The target is a DUF2922 family protein from Andreesenia angusta, possibly a single domain of it: MELLRTDLQLEVVLANGEEDKFLIRDVNPEMSDLYVTEMAGIIAETFEIKGQNITRVKDVSIIKTNRVQHELPA

The starting binder is a 90-residue minibinder: QDLRETRRVKLVLPNPSDDPIAVVFPLEPDTTLSSPELTAIPRFTLTRDEDDDDVFVIDIEDTPRTVDAKRVLIAVRNGGEARKVVVELD

The two are predicted to dock like this:
């Protein structure tokens, strides 16, 4: 199994009450849980989505994309 | 082999905490943020400048996806508040 990429997806609530997602591609796969939490907070404090401030982070998901090489029988 | 290239950014952080935390994103020239999706630079170091306590140096380790970027967006928490800054790269 080969890890190709690690992405971070935030599920957030916007100032208008709508929910949306913020996707950070290609994050460090060795990040600690604490660092993930801090990144989510920094994003929520500094970014807008569709012109709306982020008011809350509902969830943070780590998405790992792996490649599994299948060996063919002889 | 591009995997050994690093690029350096200096960042002024007034009243720096001992342990500022940053996220770094390469920016394309006409990137809009209407789609909430960015690519990170996964590996970088953040080091206090030897001569100025308010200055931090970010050494960026580029990937094949990031090496062509001319600008970076840095989102950084320094103590209590977070901010964004865009910095030009050479």
């Amino acid at each position: 199994m080969e890890l190709l990429r690690t992405d971070l997806q935030l599920e957030v609530v916007l100032a208008n009450g709508e929910e949306d997602k913020f996707l950070i591609r290609d994050v460090n796969p060795e990040m600690s849980d604490l660092y993930v939490t801090e990144m989510a907070g920094i994003i929520a404090e500094t970014f807008e989505i569709k012109g709306q401030n982020i008011t809350r982070v509902k969830d943070v998901s780590i998405i790992k994309t792996n490649r599994v090489q299948h060996e063919l029988p002889a | 082999q591009d995997l050994r290239e690093t690029r350096r950014v200096k960042l002024v952080l007034p009243n720096p905490s001992d342990d500022p935390i940053a996220v770094v994103f390469p920016l394309e020239p006409d990137t809009t943020l209407s789609s909430p999706e960015l690519t990170a630079i996964p590996r970088f170091t953040l080091t206090r400048d030897e001569d100025d306590d308010d200055v931090f140096v970010i050494d960026i380790e580029d990937t094949p996806r990031t090496v062509d970027a001319k600008r970076v967006l840095i989102a950084v928490r320094n103590g209590g508040e977070a901010r964004k800054v865009v910095v030009e790269l050479d």

The site combines a target strand, Lys21 to Arg25, the loop after it, and a helical face running from Tyr35 to Thr46, with Phe47 just beyond. Binder residues 36 to 40 pair with the strand through backbone hydrogen bonds, while binder Ile21, Val23 and Phe25 lie against the helical face. All structures and binding effects here are computational predictions, not laboratory measurements.

## Design 1: P42Q

Binder Pro42 sits in a loop, packing on target Val27 and Asn28 and making a backbone hydrogen bond to Asn28. Per the model, binding after P42Q moves sharply downward from the start, which remains the running best. No reliable pose emerges. Proline restricts its backbone, so glutamine may loosen the loop.

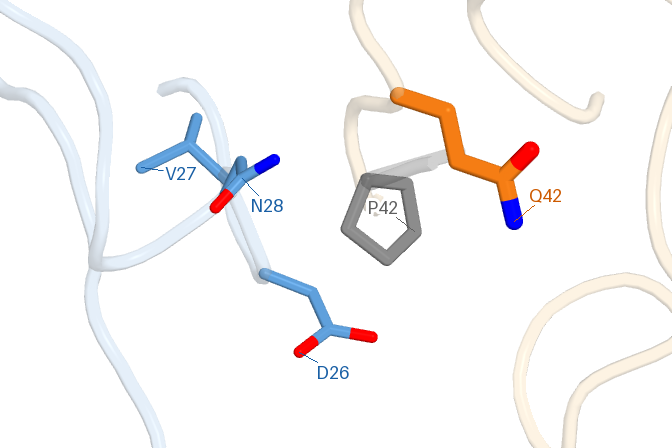
P42Q laid onto the earlier pose near target Asp26, Val27 and Asn28, with the old side chain gray, the new one orange and target residues blue. Here and below, any dashes link polar atoms that lie close in one sampled model; the text counts only contacts that most of the models share.

## Design 2: P42Q+F44Y

The same proline mutation is joined by one at binder Phe44, a strand residue that grazes target Tyr35. Due to this pair, the predicted interaction is undermined relative to the running best. Binder Tyr44 packs on target Tyr35, and binder Gln42 keeps the backbone bond to target Asn28 but loses the proline's packing. The drop is smaller than with P42Q alone, so the tyrosine may partly compensate.

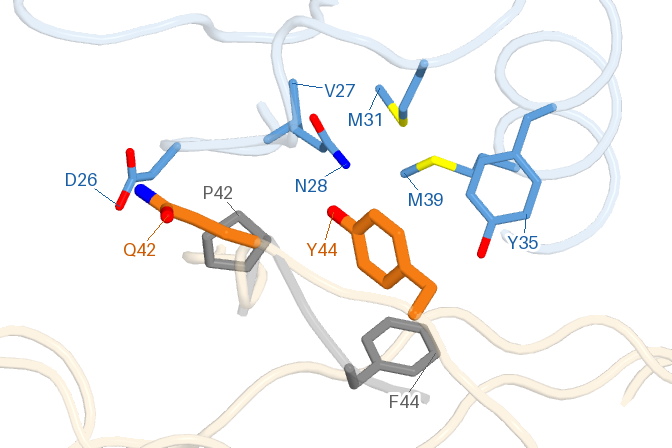
P42Q+F44Y with nearby target residues, including Val27, Asn28 and Tyr35.

## Design 3: A22I+L38D

Binder Ala22 makes a backbone hydrogen bond to target Tyr35. Binder Leu38 pairs with target Leu23 and Arg25 and packs on target Phe22 and Phe47. The variant shows far poorer predicted binding than the running best, with no dependable pose. Burying aspartate against aromatic rings is probably costly, though the isoleucine could also be responsible.

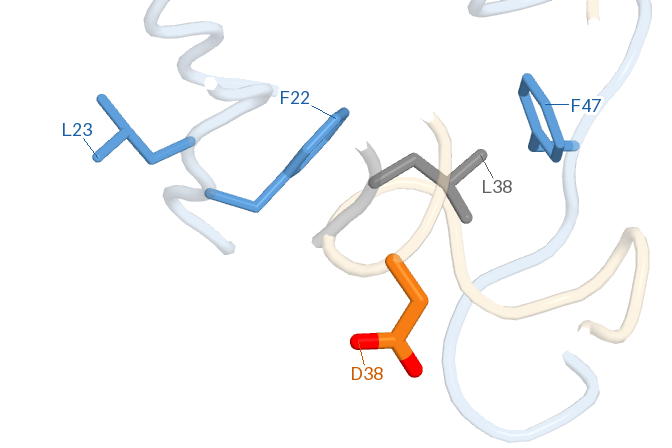
L38D with target Phe22, Leu23 and Phe47.

## Design 4: L73W

Binder Leu73, on a strand, rests against target Phe47. Per the model, L73W probably lowers affinity greatly compared with the running best. The complex cannot be placed with confidence; tryptophan may be too bulky for the space leucine fills.

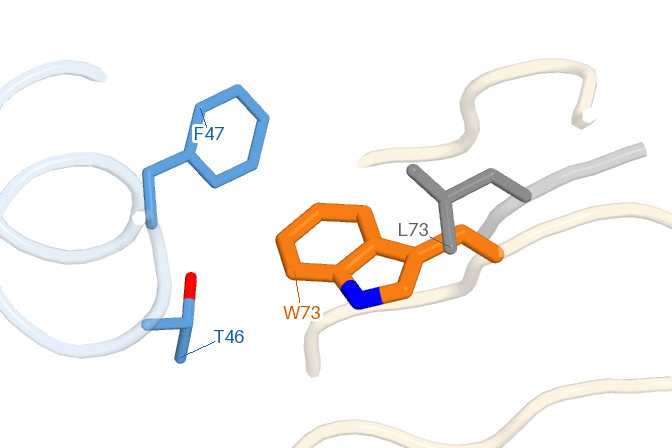
L73W with target Thr46 and Phe47.

## Design 5: F25M

Binder Phe25 reaches from its strand to the hydrophobic target residues Ile24, Ile43 and Phe47. With F25M, modelled binding falls below the running best. Methionine keeps only Phe47, and binder Pro36 loses its backbone bond to target Leu23. Despite some new packing nearby, a thin, flexible chain seems to fill this space less well than a ring.

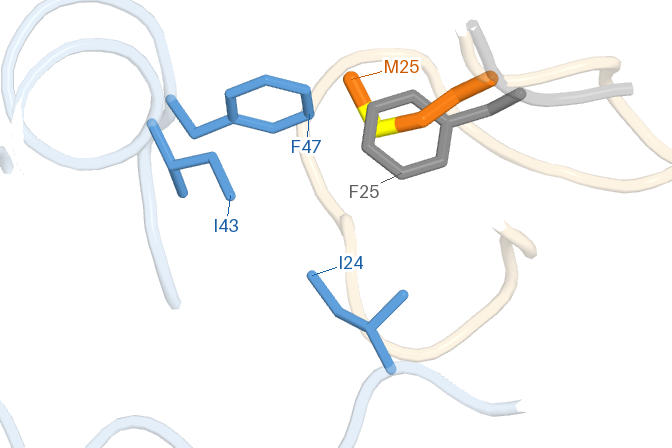
F25M with target Ile24, Ile43 and Phe47.

## Design 6: R43Q+V76L

Binder Arg43, in a loop, forms a salt bridge with target Glu30, while binder Val76 only brushes target Ile42. These mutations weaken the predicted interaction relative to the running best. Neutral Gln43 merely grazes target Asn28, and Leu76 adds no real contact. The lost charge pair is a plausible cause, although neither mutation is tested alone.

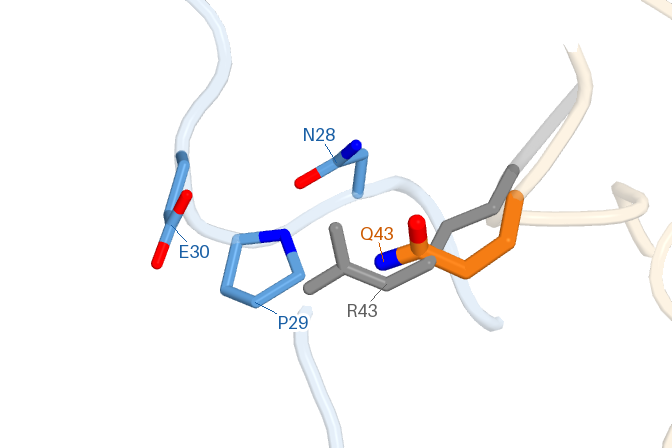
R43Q with target Asn28, Pro29 and Glu30.

## Design 7: L33A+G80H

Both positions lie in binder loops: Leu33 has no lasting target contact, and Gly80 skims target Glu45. The variant shows poorer predicted binding than the running best. Neither new residue engages the target, and binder Ala82 slips off target Ile42. The contacts explain little, so altered loop shape is only a guess.

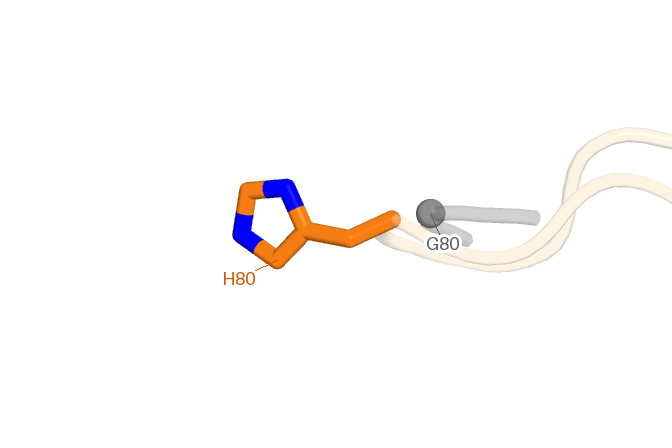
G80H, with no target residue close enough to draw.

## Design 8: P36T+E37D

Binder Pro36 packs on target Lys21, Phe22 and Ile49 and bonds to the backbone of target Leu23. Binder Glu37 packs on target Leu23 and Arg25, forming a salt bridge with the latter. Per the model, this pair probably leaves affinity about level with the running best, and it is not carried forward. Packing on target Lys21 and Arg25 goes, but the backbone bond and salt bridge survive, which may be enough.

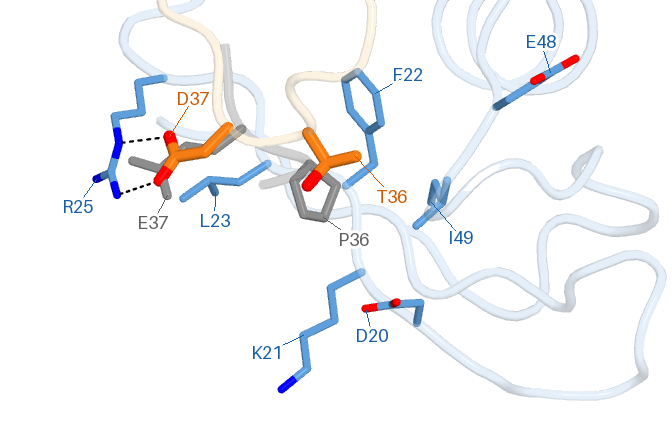
P36T+E37D with nearby target residues, including Phe22, Leu23, Arg25 and Ile49.

## Design 9: A82V

Binder Ala82, on a strand, packs on target Ile42 and Glu45 and makes a backbone hydrogen bond to Glu45. After A82V, computed binding moves far below the running best, and no trustworthy pose is found. Alanine probably sits so close to the helix that a branched side chain cannot fit.

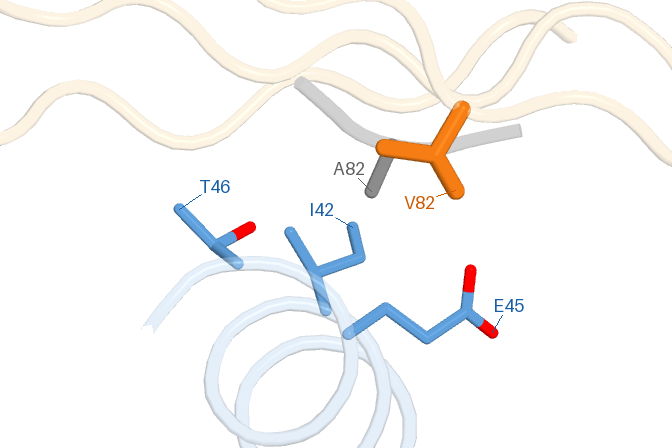
A82V with target Ile42, Glu45 and Thr46.

## Design 10: A22W

Binder Ala22 contacts target Tyr35 through its backbone alone. Due to A22W, the predicted interaction is severely undermined relative to the running best, leaving the pose uncertain. Strand side chains alternate in direction, so this one likely points away from the target, and bulk may disturb the binder's own fold. That could also apply to the isoleucine in design 3.

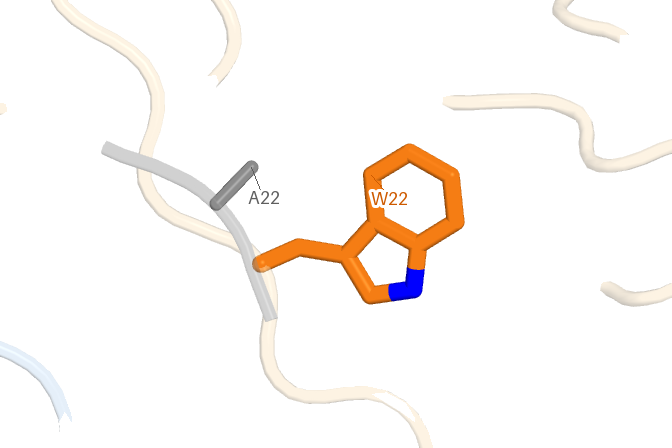
A22W, with no target residue close enough to draw.

## Design 11: V23F

Binder Val23, the next residue along the strand, touches only target Met39. The V23F variant shows better predicted binding and becomes the running best. Phenylalanine spreads across target Tyr35, Glu38, Met39 and Ile42. Binder Ile21 gives up target Tyr35 and Ile42, and binder Ala22 loses its hydrogen bond, but the ring apparently repays this by covering a surface that valine left underfilled.

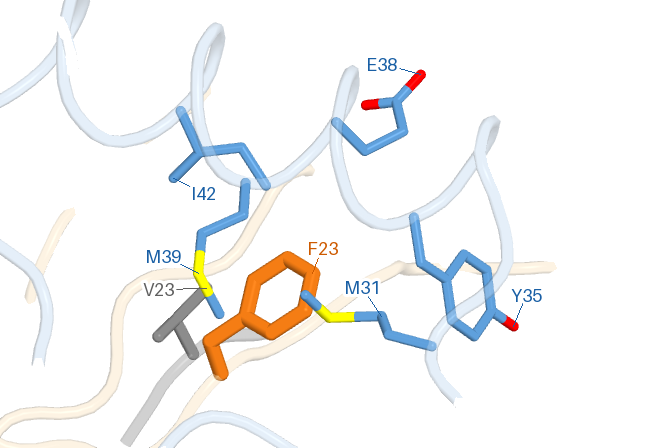
V23F with nearby target residues, including Tyr35, Glu38, Met39 and Ile42.

## Design 12: P36T+P42Q

In the new running best, binder Pro36 packs on target Phe22 and Ile49 and bonds to target Leu23, while binder Pro42 holds target Asn28. Per the model, replacing both probably lowers affinity. Gln42 finds hydrogen bonds to the backbone of target Asp26 and Val27, but Thr36 leaves target Phe22 and binder Arg43 loses target Glu30. Since P36T was tolerated in design 8, suspicion falls mainly on P42Q.

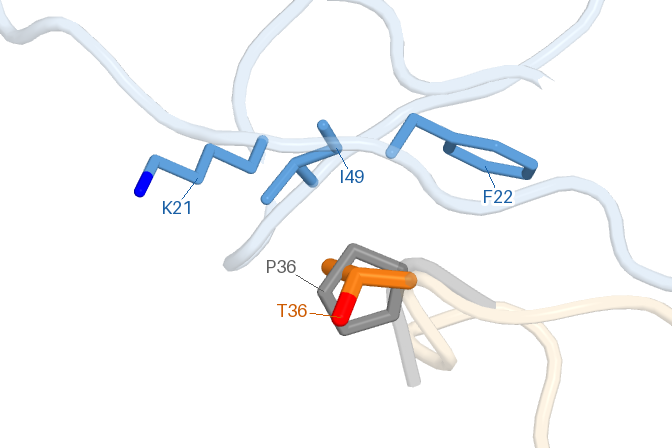
P36T with target Lys21, Phe22 and Ile49.

## Design 13: P42Q

Binder Pro42, packed on and bonded to target Asn28, is now mutated alone in the Phe23 background. Modelled binding moves downward from the running best. Gln42 leaves target Asn28 and just brushes target Tyr35. Binder Arg43 switches from target Glu30 to Glu38, while binder Arg77 loses its bridge to Glu38. This rearrangement supports the idea that proline holds the loop in position.

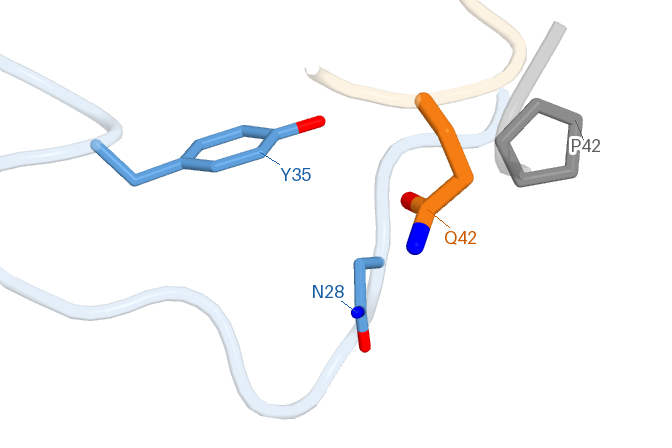
P42Q with target Asn28 and Tyr35, the old binder laid onto the new pose.

## Design 14: R77K+R83V

Binder Arg77, on a strand, forms salt bridges with target Glu38 and Glu45 and packs on target Ile42. Binder Arg83 grazes target Thr46. Due to these mutations, the predicted interaction is much weaker than in the running best. Lys77 keeps only target Glu38, Val83 has no stable contact, and binder Pro36 loses its packing. Lysine probably cannot span both acids as arginine's broad tip does, though R83V may contribute.

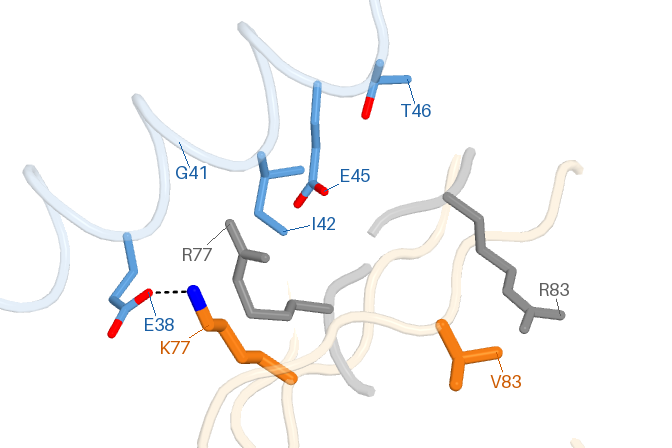
R77K+R83V with nearby target residues, including Glu38, Ile42, Glu45 and Thr46.

## Design 15: P36V+R43L

Binder Pro36 lies against target Phe22 and Ile49, and binder Arg43 pairs with target Glu30. The variant shows poorer predicted binding than the running best. Val36 keeps its backbone bond and target Ile49 but loses Phe22, while Leu43 only skims target Asn28. As in design 6, removing the charge accompanies a decline, without being isolated as its cause.

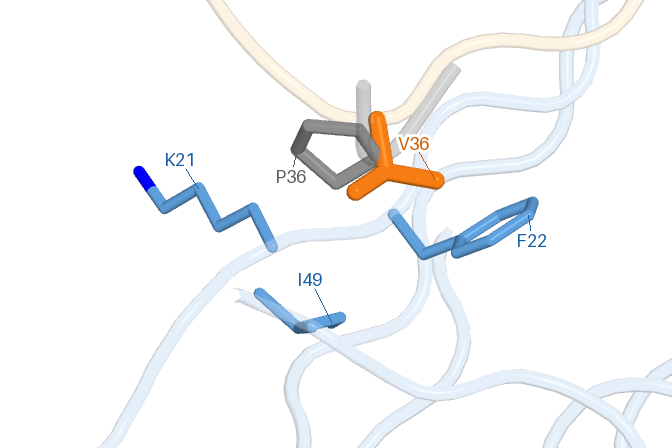
P36V with target Lys21, Phe22 and Ile49.

## Design 16: I21K+P36N

Binder Ile21 now packs only on target Glu38, and binder Pro36 on target Phe22 and Ile49. Per the model, this pair probably lowers affinity relative to the running best. Lys21 packs on target Tyr35 and Glu38 without forming a salt bridge. Asn36 keeps the proline's contacts and adds a hydrogen bond to the backbone of target Lys21. These local gains do not explain the decline, though binder Arg43 again loses target Glu30.

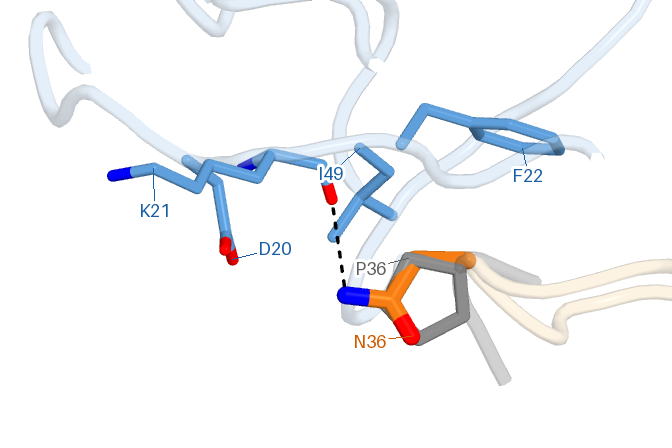
P36N with target Asp20, Lys21, Phe22 and Ile49.

## Design 17: F23L+E37D

Binder Phe23 covers target Tyr35, Glu38, Met39 and Ile42, while binder Glu37 lies on target Leu23 and Arg25. After these mutations, computed binding drops below the running best. Leucine reaches only target Met39 and Ile43. Asp37 keeps the salt bridge to target Arg25 but not the packing, and binder Pro36 loses its backbone bond. E37D was tolerated in design 8, making the lost ring the likelier cause.

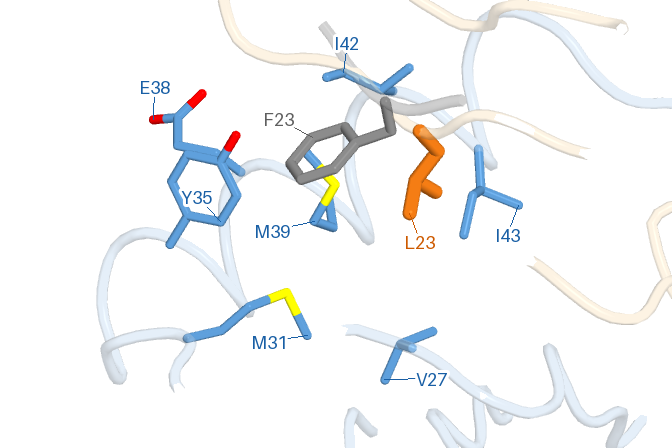
F23L with nearby target residues, including Tyr35, Met39, Ile42 and Ile43.

## Design 18: T31Q+S34D

Binder Thr31 and Ser34 lie in a loop, and neither makes lasting contact with the target. Due to this pair, the predicted interaction is reinforced, and the design becomes the running best. The new side chains also stay off the target. However, binder Leu33 now packs on target Phe47 and binder Thr39 on target Arg25, while binder Phe25 leaves target Ile43. The effect is probably indirect, perhaps through loop shape, and cannot be assigned to either mutation.

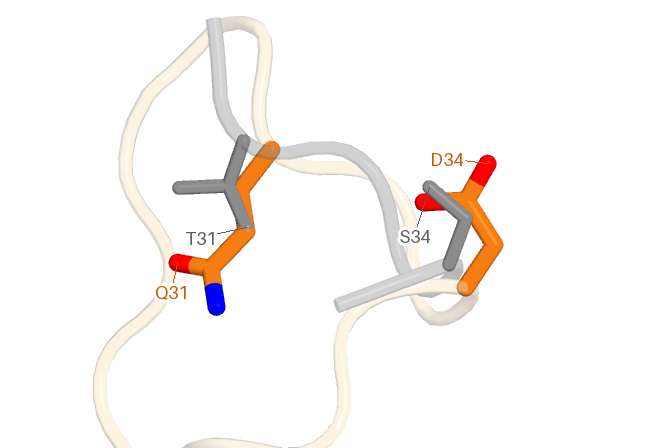
T31Q+S34D, with no target residue close enough to draw.

## What this target wants

The best design overall carries V23F+T31Q+S34D, has a confidently modelled interface, and is predicted to bind far better than the start: QDLRETRRVKLVLPNPSDDPIAFVFPLEPDQTLDSPELTAIPRFTLTRDEDDDDVFVIDIEDTPRTVDAKRVLIAVRNGGEARKVVVELD

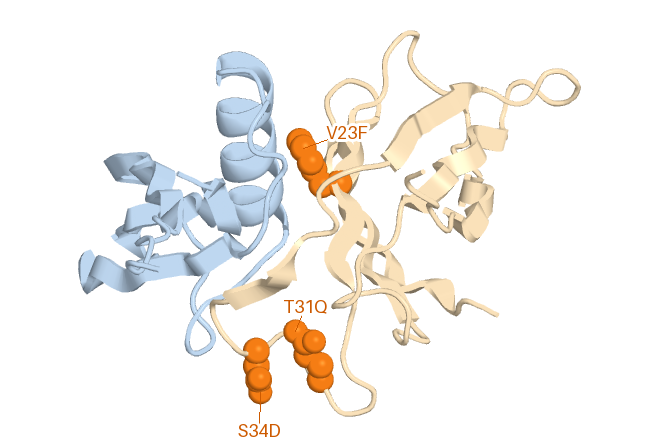
The whole final complex, with the target pale blue, the binder pale orange and side chains that differ from the start as orange spheres.

The predictions favor aromatic rings on the binder's second strand: Phe23 across target Tyr35, Glu38, Met39 and Ile42, and Phe25 against target Ile24 and Met39. They also favor preserving the backbone pairing of binder residues 36 to 40 with target Leu23 and Arg25, and keeping binder Leu38 and Leu73 against target Phe47. Binder Pro42 appears to hold the loop beside target Asn28.

Around this core, the favored designs pair opposite charges: binder Arg77 with target Glu38 and Glu45, binder Arg43 with target Glu30, and an acid at binder position 37 with target Arg25. Evidence for these comes only from combined mutations, as it does for the polar loop residues Gln31 and Asp34.

The predictions argue against enlarging binder Ala22, Leu73 or Ala82, replacing either aromatic ring with a slimmer chain, or putting glutamine at binder position 42. A charge at binder position 38 also looks risky. Added bulk is favored where the target has surface left to cover, as beside binder position 23.